# Reading the interface between a minibinder and a Pseudomonadota hemagglutinin

The binder covers an exposed strand near the end of the target chain, together with a neighboring hydrophobic patch and part of the first helix. The target is a hemagglutinin from Pseudomonadota, possibly a single domain of it, and the binder is an 86-residue miniprotein. All structures and shifts in binding described here come from computation, and none has been checked by experiment.

Target sequence: MNKAINDIFNGKGIPRIDRDIGGQTIFKGASNKPTIQRWKGSREWMVVEGNNRMRILTKDLGNGKTQIGFTTDHYDRIFDVIVEQK

Starting binder: LELRLRNLSDQPYRVRLYAEGDNFFYGLEPVARAVPVVDVDAEPGVTLILIDGDRARRVRPRPSTLDGRPALEVDVPPAAWLIYRR

Co-folded model of the target and the binder:
């Protein structure tokens, strides 16, 4: 997970592509769990060095703040963090 | 320059980070147990502050690597803030 997060914030992130819109997938919720549903609308990123169940979600909160979610089990659980740069 | 990071999960995060020019580079890994922080007092050039509850502590990171580069490593408990100042 370390490399994938670092790559996203270096402009080297690999977006998950939504073929229907021709751009980065916007997360729509993988289950009815509130801890998953709260991520609806976030940008979805691939984790190349991991398995195919790993994903990263980002939400831009403005003012240099980004909320990051990452999963190793295809959204059964999302680990959550806020990062701010000043 | 300042990077602020808050762990919003119920597991400690192992944070690895470095700065290069005006940019911050960081990775996150959930861990089962945090390695306790080492407090520093009056150390010149201290760049890391851990805020855990009401306690703001200057901390000495462990040496580590991130994506093949030298990095600073510190474990951030749930709900805590890590502040990196340059």
């Amino acid at each position: 997970m370390n490399k994938a997060i670092n790559d996203i914030f270096n402009g080297k992130g690999i977006p998950r592509i939504d073929r229907d819109i021709g751009g980065q997938t916007i997360f729509k919720g993988a289950s009815n769990k509130p801890t998953i549903q709260r991520w609806k609308g976030s940008r979805e990123w691939m984790v190349v060095e991991g398995n195919n169940r790993m994903r990263i979600l980002t939400k831009d909160l403005g003012n240099g703040k980004t909320q990051i979610g990452f999963t190793t089990d295809h959204y059964d659980r999302i680990f959550d963090v806020i990062v701010e740069q000043k | 320059l300042e990077l602020r990071l808050r762990n919003l999960s119920d597991q400690p995060y192992r944070v690895r980070l470095y700065a290069e020019g005006d940019n911050f580079f960081y990775g996150l890994e959930p861990v089962a147990r945090a390695v306790p922080v080492v407090d520093v007092d009056a150390e010149p050039g201290v760049t890391l502050i851990l805020i855990d509850g009401d306690r703001a502590r200057r901390v000495r990171p462990r040496p580590s690597t991130l994506d093949g580069r030298p990095a600073l490593e510190v474990d951030v408990p749930p709900a805590a803030w890590l502040i990196y100042r340059r």

The binder's first strand and the loop after it form backbone hydrogen bonds with target D80, I82, E84 and K86. Its third strand lies against the target's helix and target F70, F79, V81 and V83.

Each step alters the parent sequence, meaning the best design so far. Target residues are always labeled as such; all others belong to the binder.

## Step 1: R4F, Y13I and P30L

R4, in the first strand, pairs with target E84 and lies against target K86. Y13 in the second strand and P30 in the third both touch target F70 and F79. The variant ranks far worse and has no reliable placement. Reshaping two neighbors of the same aromatic patch may spoil the fit, though R4F could also contribute.

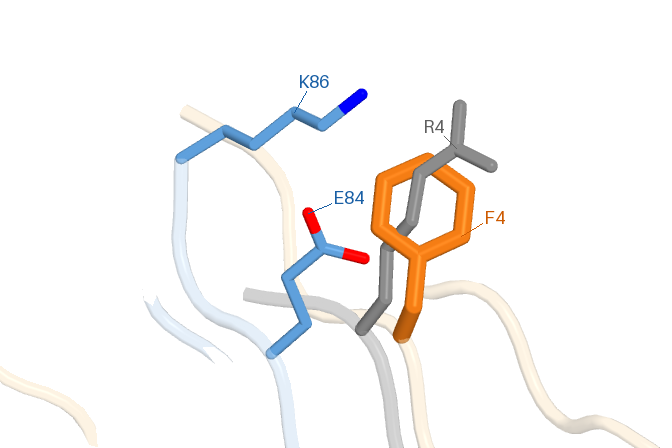
R4F beside target E84 and K86, with the old side chain gray, the new one orange and target residues blue. The close-ups each come from a single predicted structure, whose polar contacts are dashed; the text goes by what most predictions agree on, which may be fewer bonds.

## Step 2: E2Q, G27R and E29F

E2 pairs its backbone with target K86, while G27 and E29 in the third strand only graze target N2. Computed binding drops sharply, leaving the new contacts uncertain. One possibility is that arginine needs more room than the glycine site offers.

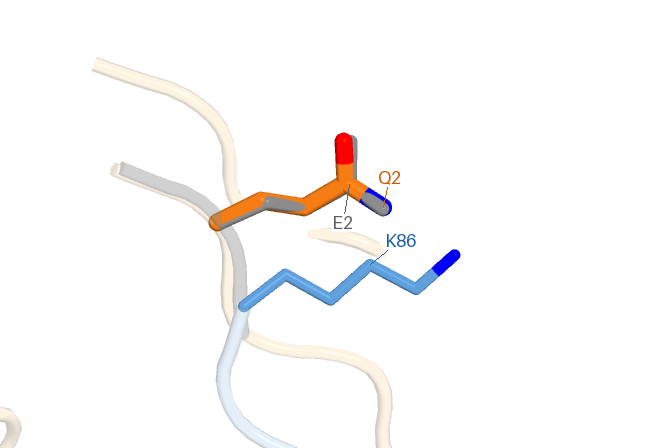
E2Q near target K86, with the variant overlaid on the parent's pose.

## Step 3: F25L, L28N and P30R

All three sit in the third strand. F25 touches target N6, L28 rests on target F70 and V81, and P30 meets target F70 and F79. The modelled interface deteriorates badly, and no dependable pose emerges. Asparagine and arginine probably suit this greasy surface poorly, since burying polar groups without partners is costly.

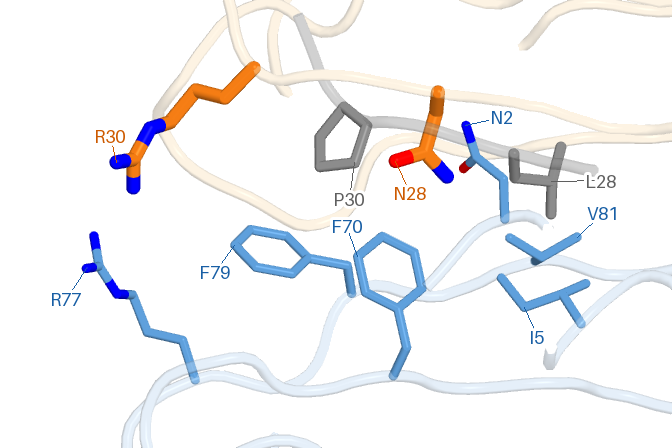
L28N and P30R with target N2, I5, F70, R77, F79 and V81.

## Step 4: R4V and N7A

Along the first strand, R4 lies against target E84 and K86, and N7 brushes target D80 and V81. Predicted affinity is much lower, with the binder's position unresolved. Valine usually suits strands, so the cost may lie in losing arginine's reach beside target E84, or in a structural role of N7.

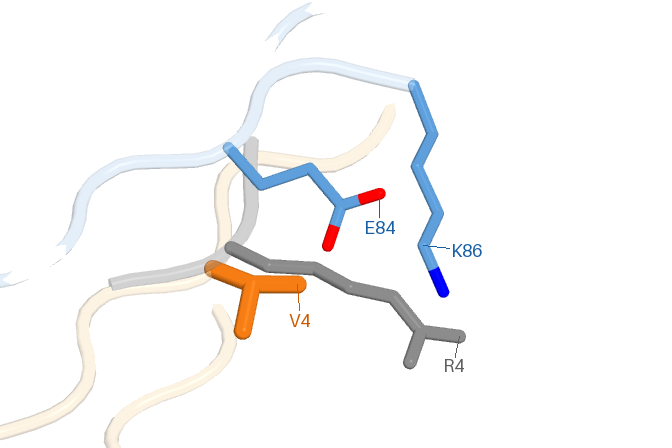
R4V beside target E84 and K86.

## Step 5: L5V and L8F

L5, in the first strand, contacts target V81 and V83. L8, in the following loop, covers target D80, V81 and I82. This pair scores far below the parent sequence and cannot be placed with confidence. Valine may fall short of the target, or the rigid ring may fit the loop poorly.

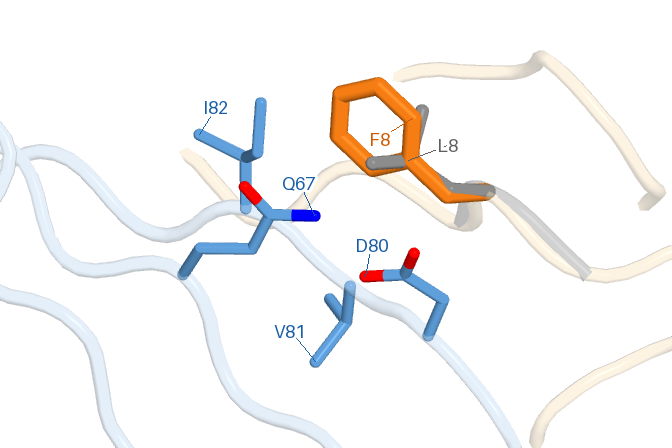
L8F among target Q67, D80, V81 and I82, with the variant overlaid on the parent's pose.

## Step 6: L8Y and L28T

L8 lies along the target strand, and L28 spans target F70 and V81. The variant ranks far worse, without a trustworthy pose. Both aromatic replacements at position 8 and both polar ones at position 28 accompany large losses. That suggests poor fits, although none is tested alone.

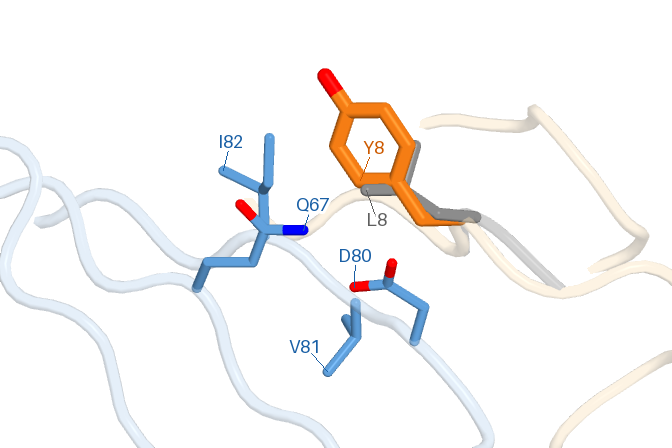
L8Y among target Q67, D80, V81 and I82, with the variant overlaid on the parent's pose.

## Step 7: L3P and R16H

L3 touches target V83 and Q85 from the first strand, while R16 in the second strand hardly reaches target N2. Computed binding goes down, and the arrangement is uncertain. Proline lacks an amide hydrogen and restricts the backbone, so it plausibly distorts the pairing strand.

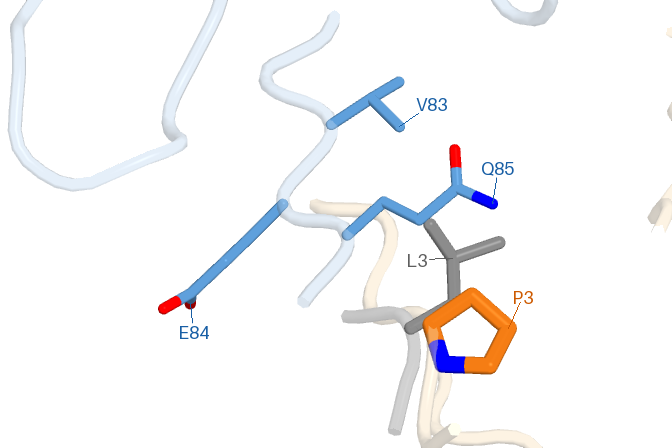
L3P beside target V83, E84 and Q85.

## Step 8: P30M and D67E

P30 sits against target F70 and F79, and loop residue D67 touches target K3. Predicted affinity is far lower, and no contacts can be assigned reliably. Every variant replacing P30 fares badly, hinting that its compact ring matters beyond hydrophobicity, but each carries other changes too.

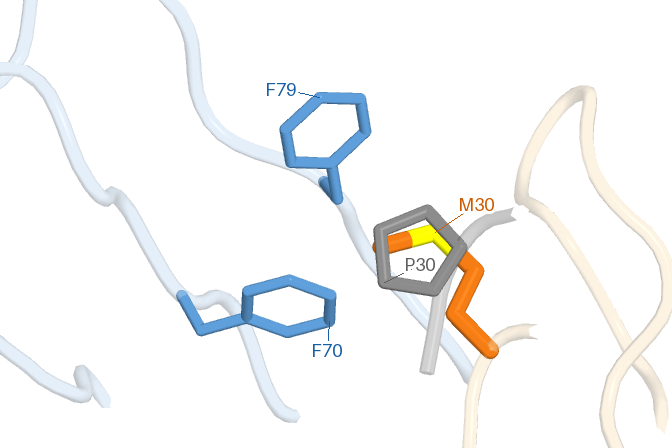
P30M beside target F70 and F79.

## Step 9: E2Y and Y13E

E2 pairs with target K86. Y13 contacts target F70, F79, D80 and V81, and hydrogen-bonds to the backbone of target D80. The variant scores below the parent sequence, which is still the starting design. Its pose is unsettled, but glutamate would probably be unwelcome between hydrophobic residues and an aspartate.

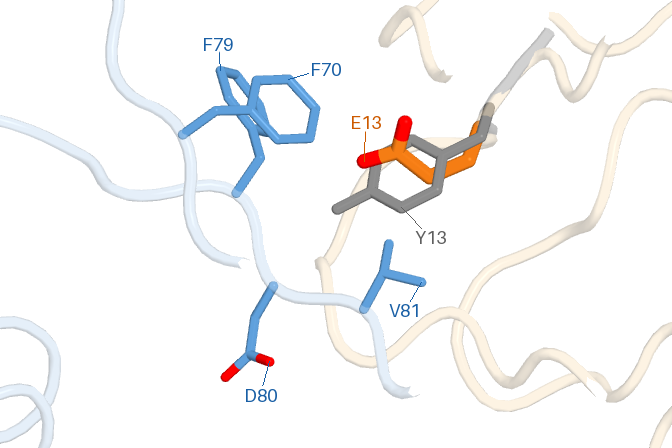
Y13E with target F70, F79, D80 and V81.

## Step 10: L1R and Y13L

L1, at the tip of the chain, skims target K86. Y13 reaches from target F70 across to target F79, D80 and V81. The modelled interface improves, and this variant becomes the parent sequence.

R1 remains peripheral, and L13 keeps only the contact with target F70. S9 gains a hydrogen bond to the backbone of target D80, while L8 loses touch with target V81. Leucine may preserve a useful hydrophobic contact while S9 takes over tyrosine's polar role, though L1R could share the credit.

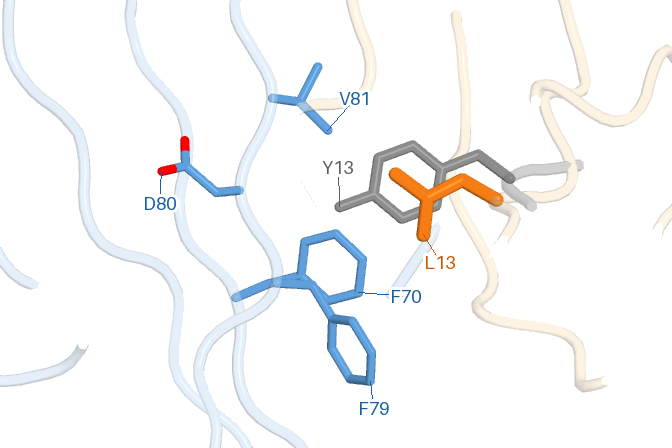
Y13L with target F70, F79, D80 and V81.

## Step 11: L8D, D52S and L66F

L8 touches target D80 and I82. D52, in the fourth strand, has no lasting target contact, and L66, in the sixth, meets target N2. Predicted affinity is essentially unchanged, so the parent sequence stays.

D8 keeps the backbone pairing and hydrogen-bonds to target Q67, but brings negative charge near target D80. F66 still meets target N2, and S52 stays clear. Elsewhere, L3, L28 and D67 lose contact with target Q85, I5 and K3, respectively. Gains and losses may cancel.

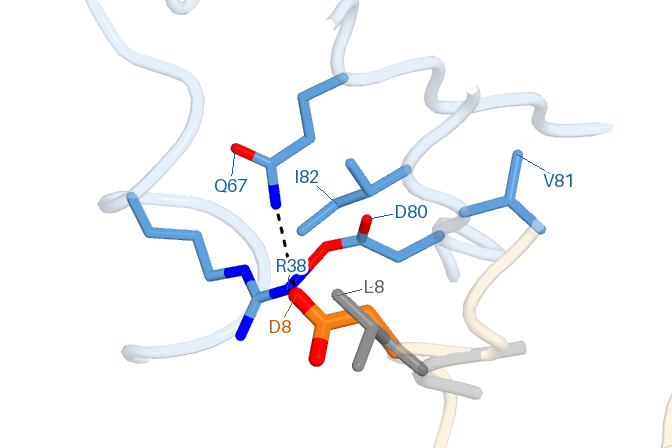
L8D among target R38, Q67, D80, V81 and I82.

## Step 12: L8R and Y26F

L8 lies over target D80 and I82, while Y26 in the third strand nestles among target I5, F9 and V83. Computed binding goes up, and both changes are carried forward.

R8 keeps leucine's contacts and adds a salt bridge to target D80, despite the nearby positive charge of target R38. F26 holds the same hydrophobic cluster, and its backbone bonds to target N6. L3 trades target Q85 for target F9, and R1 picks up target Q85, while L28 and D67 lose target I5 and K3. The charge pairing, the removal of a hydroxyl from a nonpolar site, or both may explain the gain.

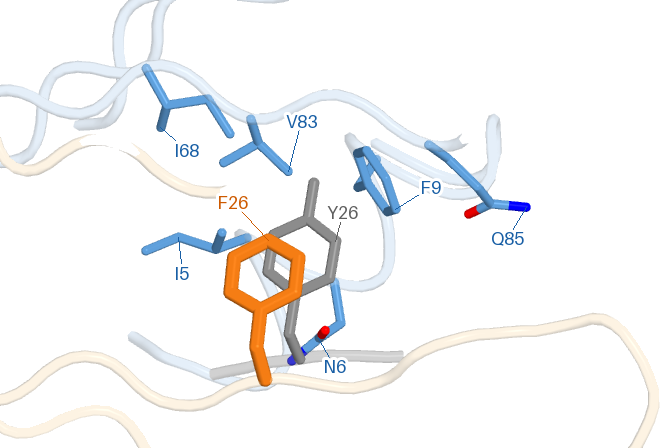
Y26F among target I5, N6, F9, I68, V83 and Q85.

## Step 13: L5M and N23H

L5 rests on target V83, and N23 in the third strand just reaches target N10. The variant ranks about level with the parent sequence and is not kept. M5 retains its contact, H23 hydrogen-bonds to target N10, and E2 settles against target K86. The added bond may bring little because it competes with water.

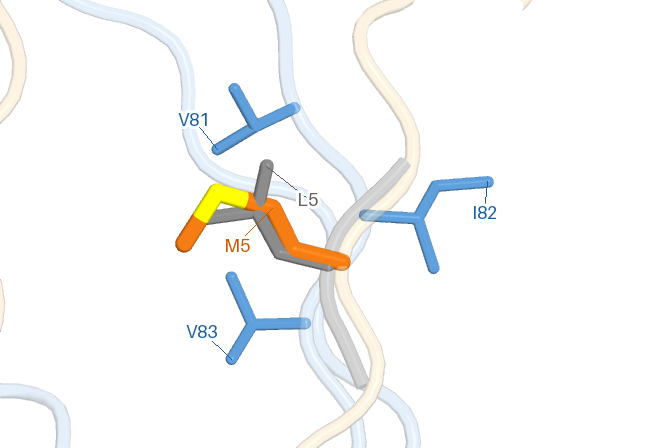
L5M beside target V81, I82 and V83.

## Step 14: L3Q and F24T

L3 now contacts target F9 and V83, and F24 in the third strand leans on target Q85. The modelled interface deteriorates severely, with no credible placement. Both changes replace hydrophobic side chains with polar ones, and glutamine seems a particularly poor partner for target F9 and V83.

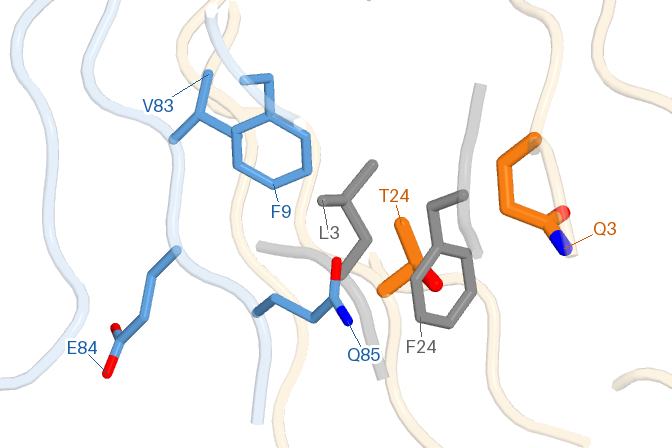
L3Q and F24T near target F9, V83, E84 and Q85, with the variant overlaid on the parent's pose.

## Step 15: F26Y and D54S

F26 sits among target I5, F9 and V83, whereas loop residue D54 makes no steady contact with the target. Predicted affinity is lower, and the parent sequence stands.

Y26 keeps those partners and adds target I68, while S54 remains off the interface. Nearby contacts rearrange, with L3 leaving target F9 for target Q85. Together with step 12, this suggests that the site prefers a ring without a hydroxyl, although an indirect effect of D54S is possible.

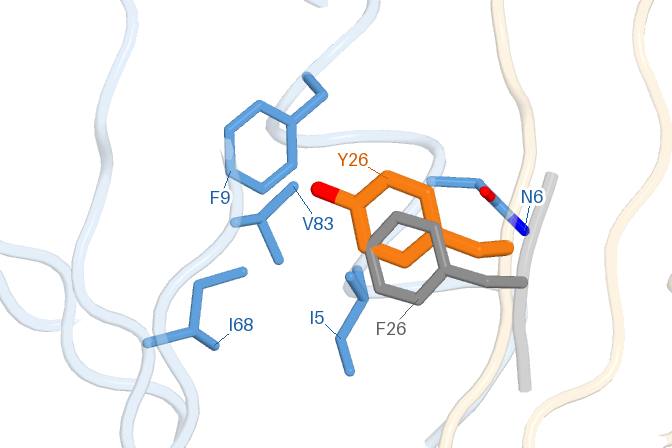
F26Y among target I5, N6, F9, I68 and V83.

## Step 16: E2T and F24Q

E2 pairs with target K86, and F24 lies against target Q85. Computed binding holds roughly steady, and neither change is adopted.

T2 preserves the backbone pairing, and Q24 replaces the ring's packing with a backbone hydrogen bond to target Q85. L3 again shifts from target F9 to target Q85, and R4 no longer holds its charge close to target K86. Position 24 can apparently be polar, which points toward L3Q as the likelier problem in step 14.

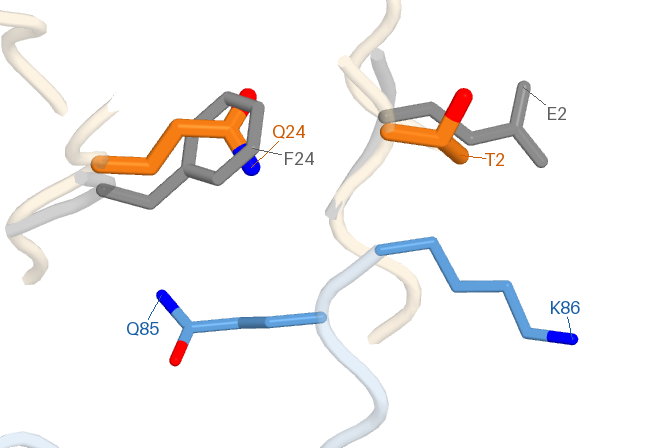
F24Q and E2T beside target Q85 and K86.

## Step 17: R1G, Q11A and N23Q

R1 touches target Q85, loop residue Q11 hydrogen-bonds to target R77, and N23 grazes target N10. The variant scores above the parent sequence and replaces it.

All three new residues make only glancing contact, so the bond from position 11 is lost. D22 gains a backbone hydrogen bond to target Q85, perhaps because removing the arginine frees space. The contacts do not fully explain the improvement.

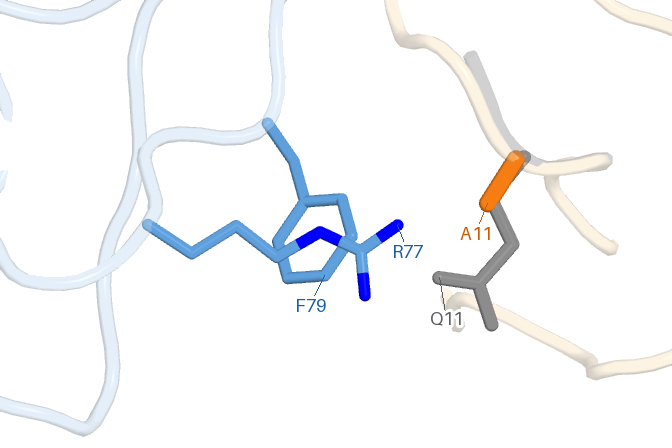
Q11A beside target R77 and F79.

## The design with L1G, L8R, Q11A, Y13L, N23Q and Y26F

The best design comes from steps 10, 12 and 17 in succession. It ranks far better than the start, and its interface is predicted with confidence.

Final binder: GELRLRNRSDAPLRVRLYAEGDQFFFGLEPVARAVPVVDVDAEPGVTLILIDGDRARRVRPRPSTLDGRPALEVDVPPAAWLIYRR

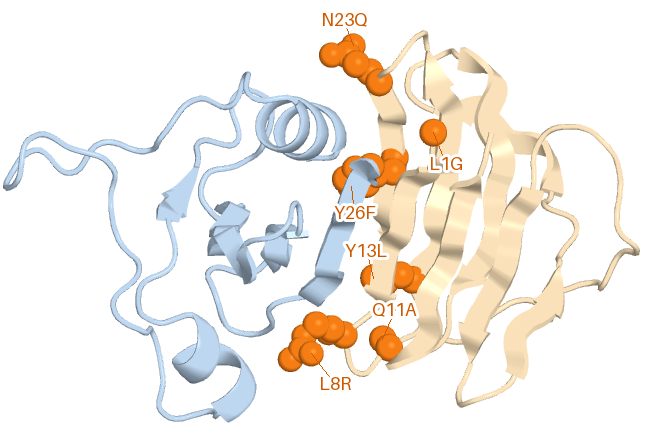
The whole final complex, with the target pale blue, the binder pale orange and side chains that differ from the start as orange spheres.

## What this target wants from a binder

The predictions favor an intact strand pairing, with binder positions 2, 4, 6, 8 and 9 bonded to the target backbone from D80 to K86. Beside it, they favor hydrophobic side chains: L3 and L5 over target F9, V81 and V83, phenylalanine at 26 among target I5, F9 and V83, and L28 and P30 around target F70. Leucine suffices at position 13.

At the rim, the favored design pairs R8 with target D80 and D10 with target R77, while S9 bonds to the target backbone. F24 and F25 cover target Q85 and N6, though position 24 also tolerates glutamine. Positions 1 and 11 can be small.

Because changes always come in groups, the cautions are inferences. The predictions disfavor proline in the pairing strand, aromatic rings at position 8, replacement of R4 or P30, and polar or charged side chains at positions 3, 13 and 28.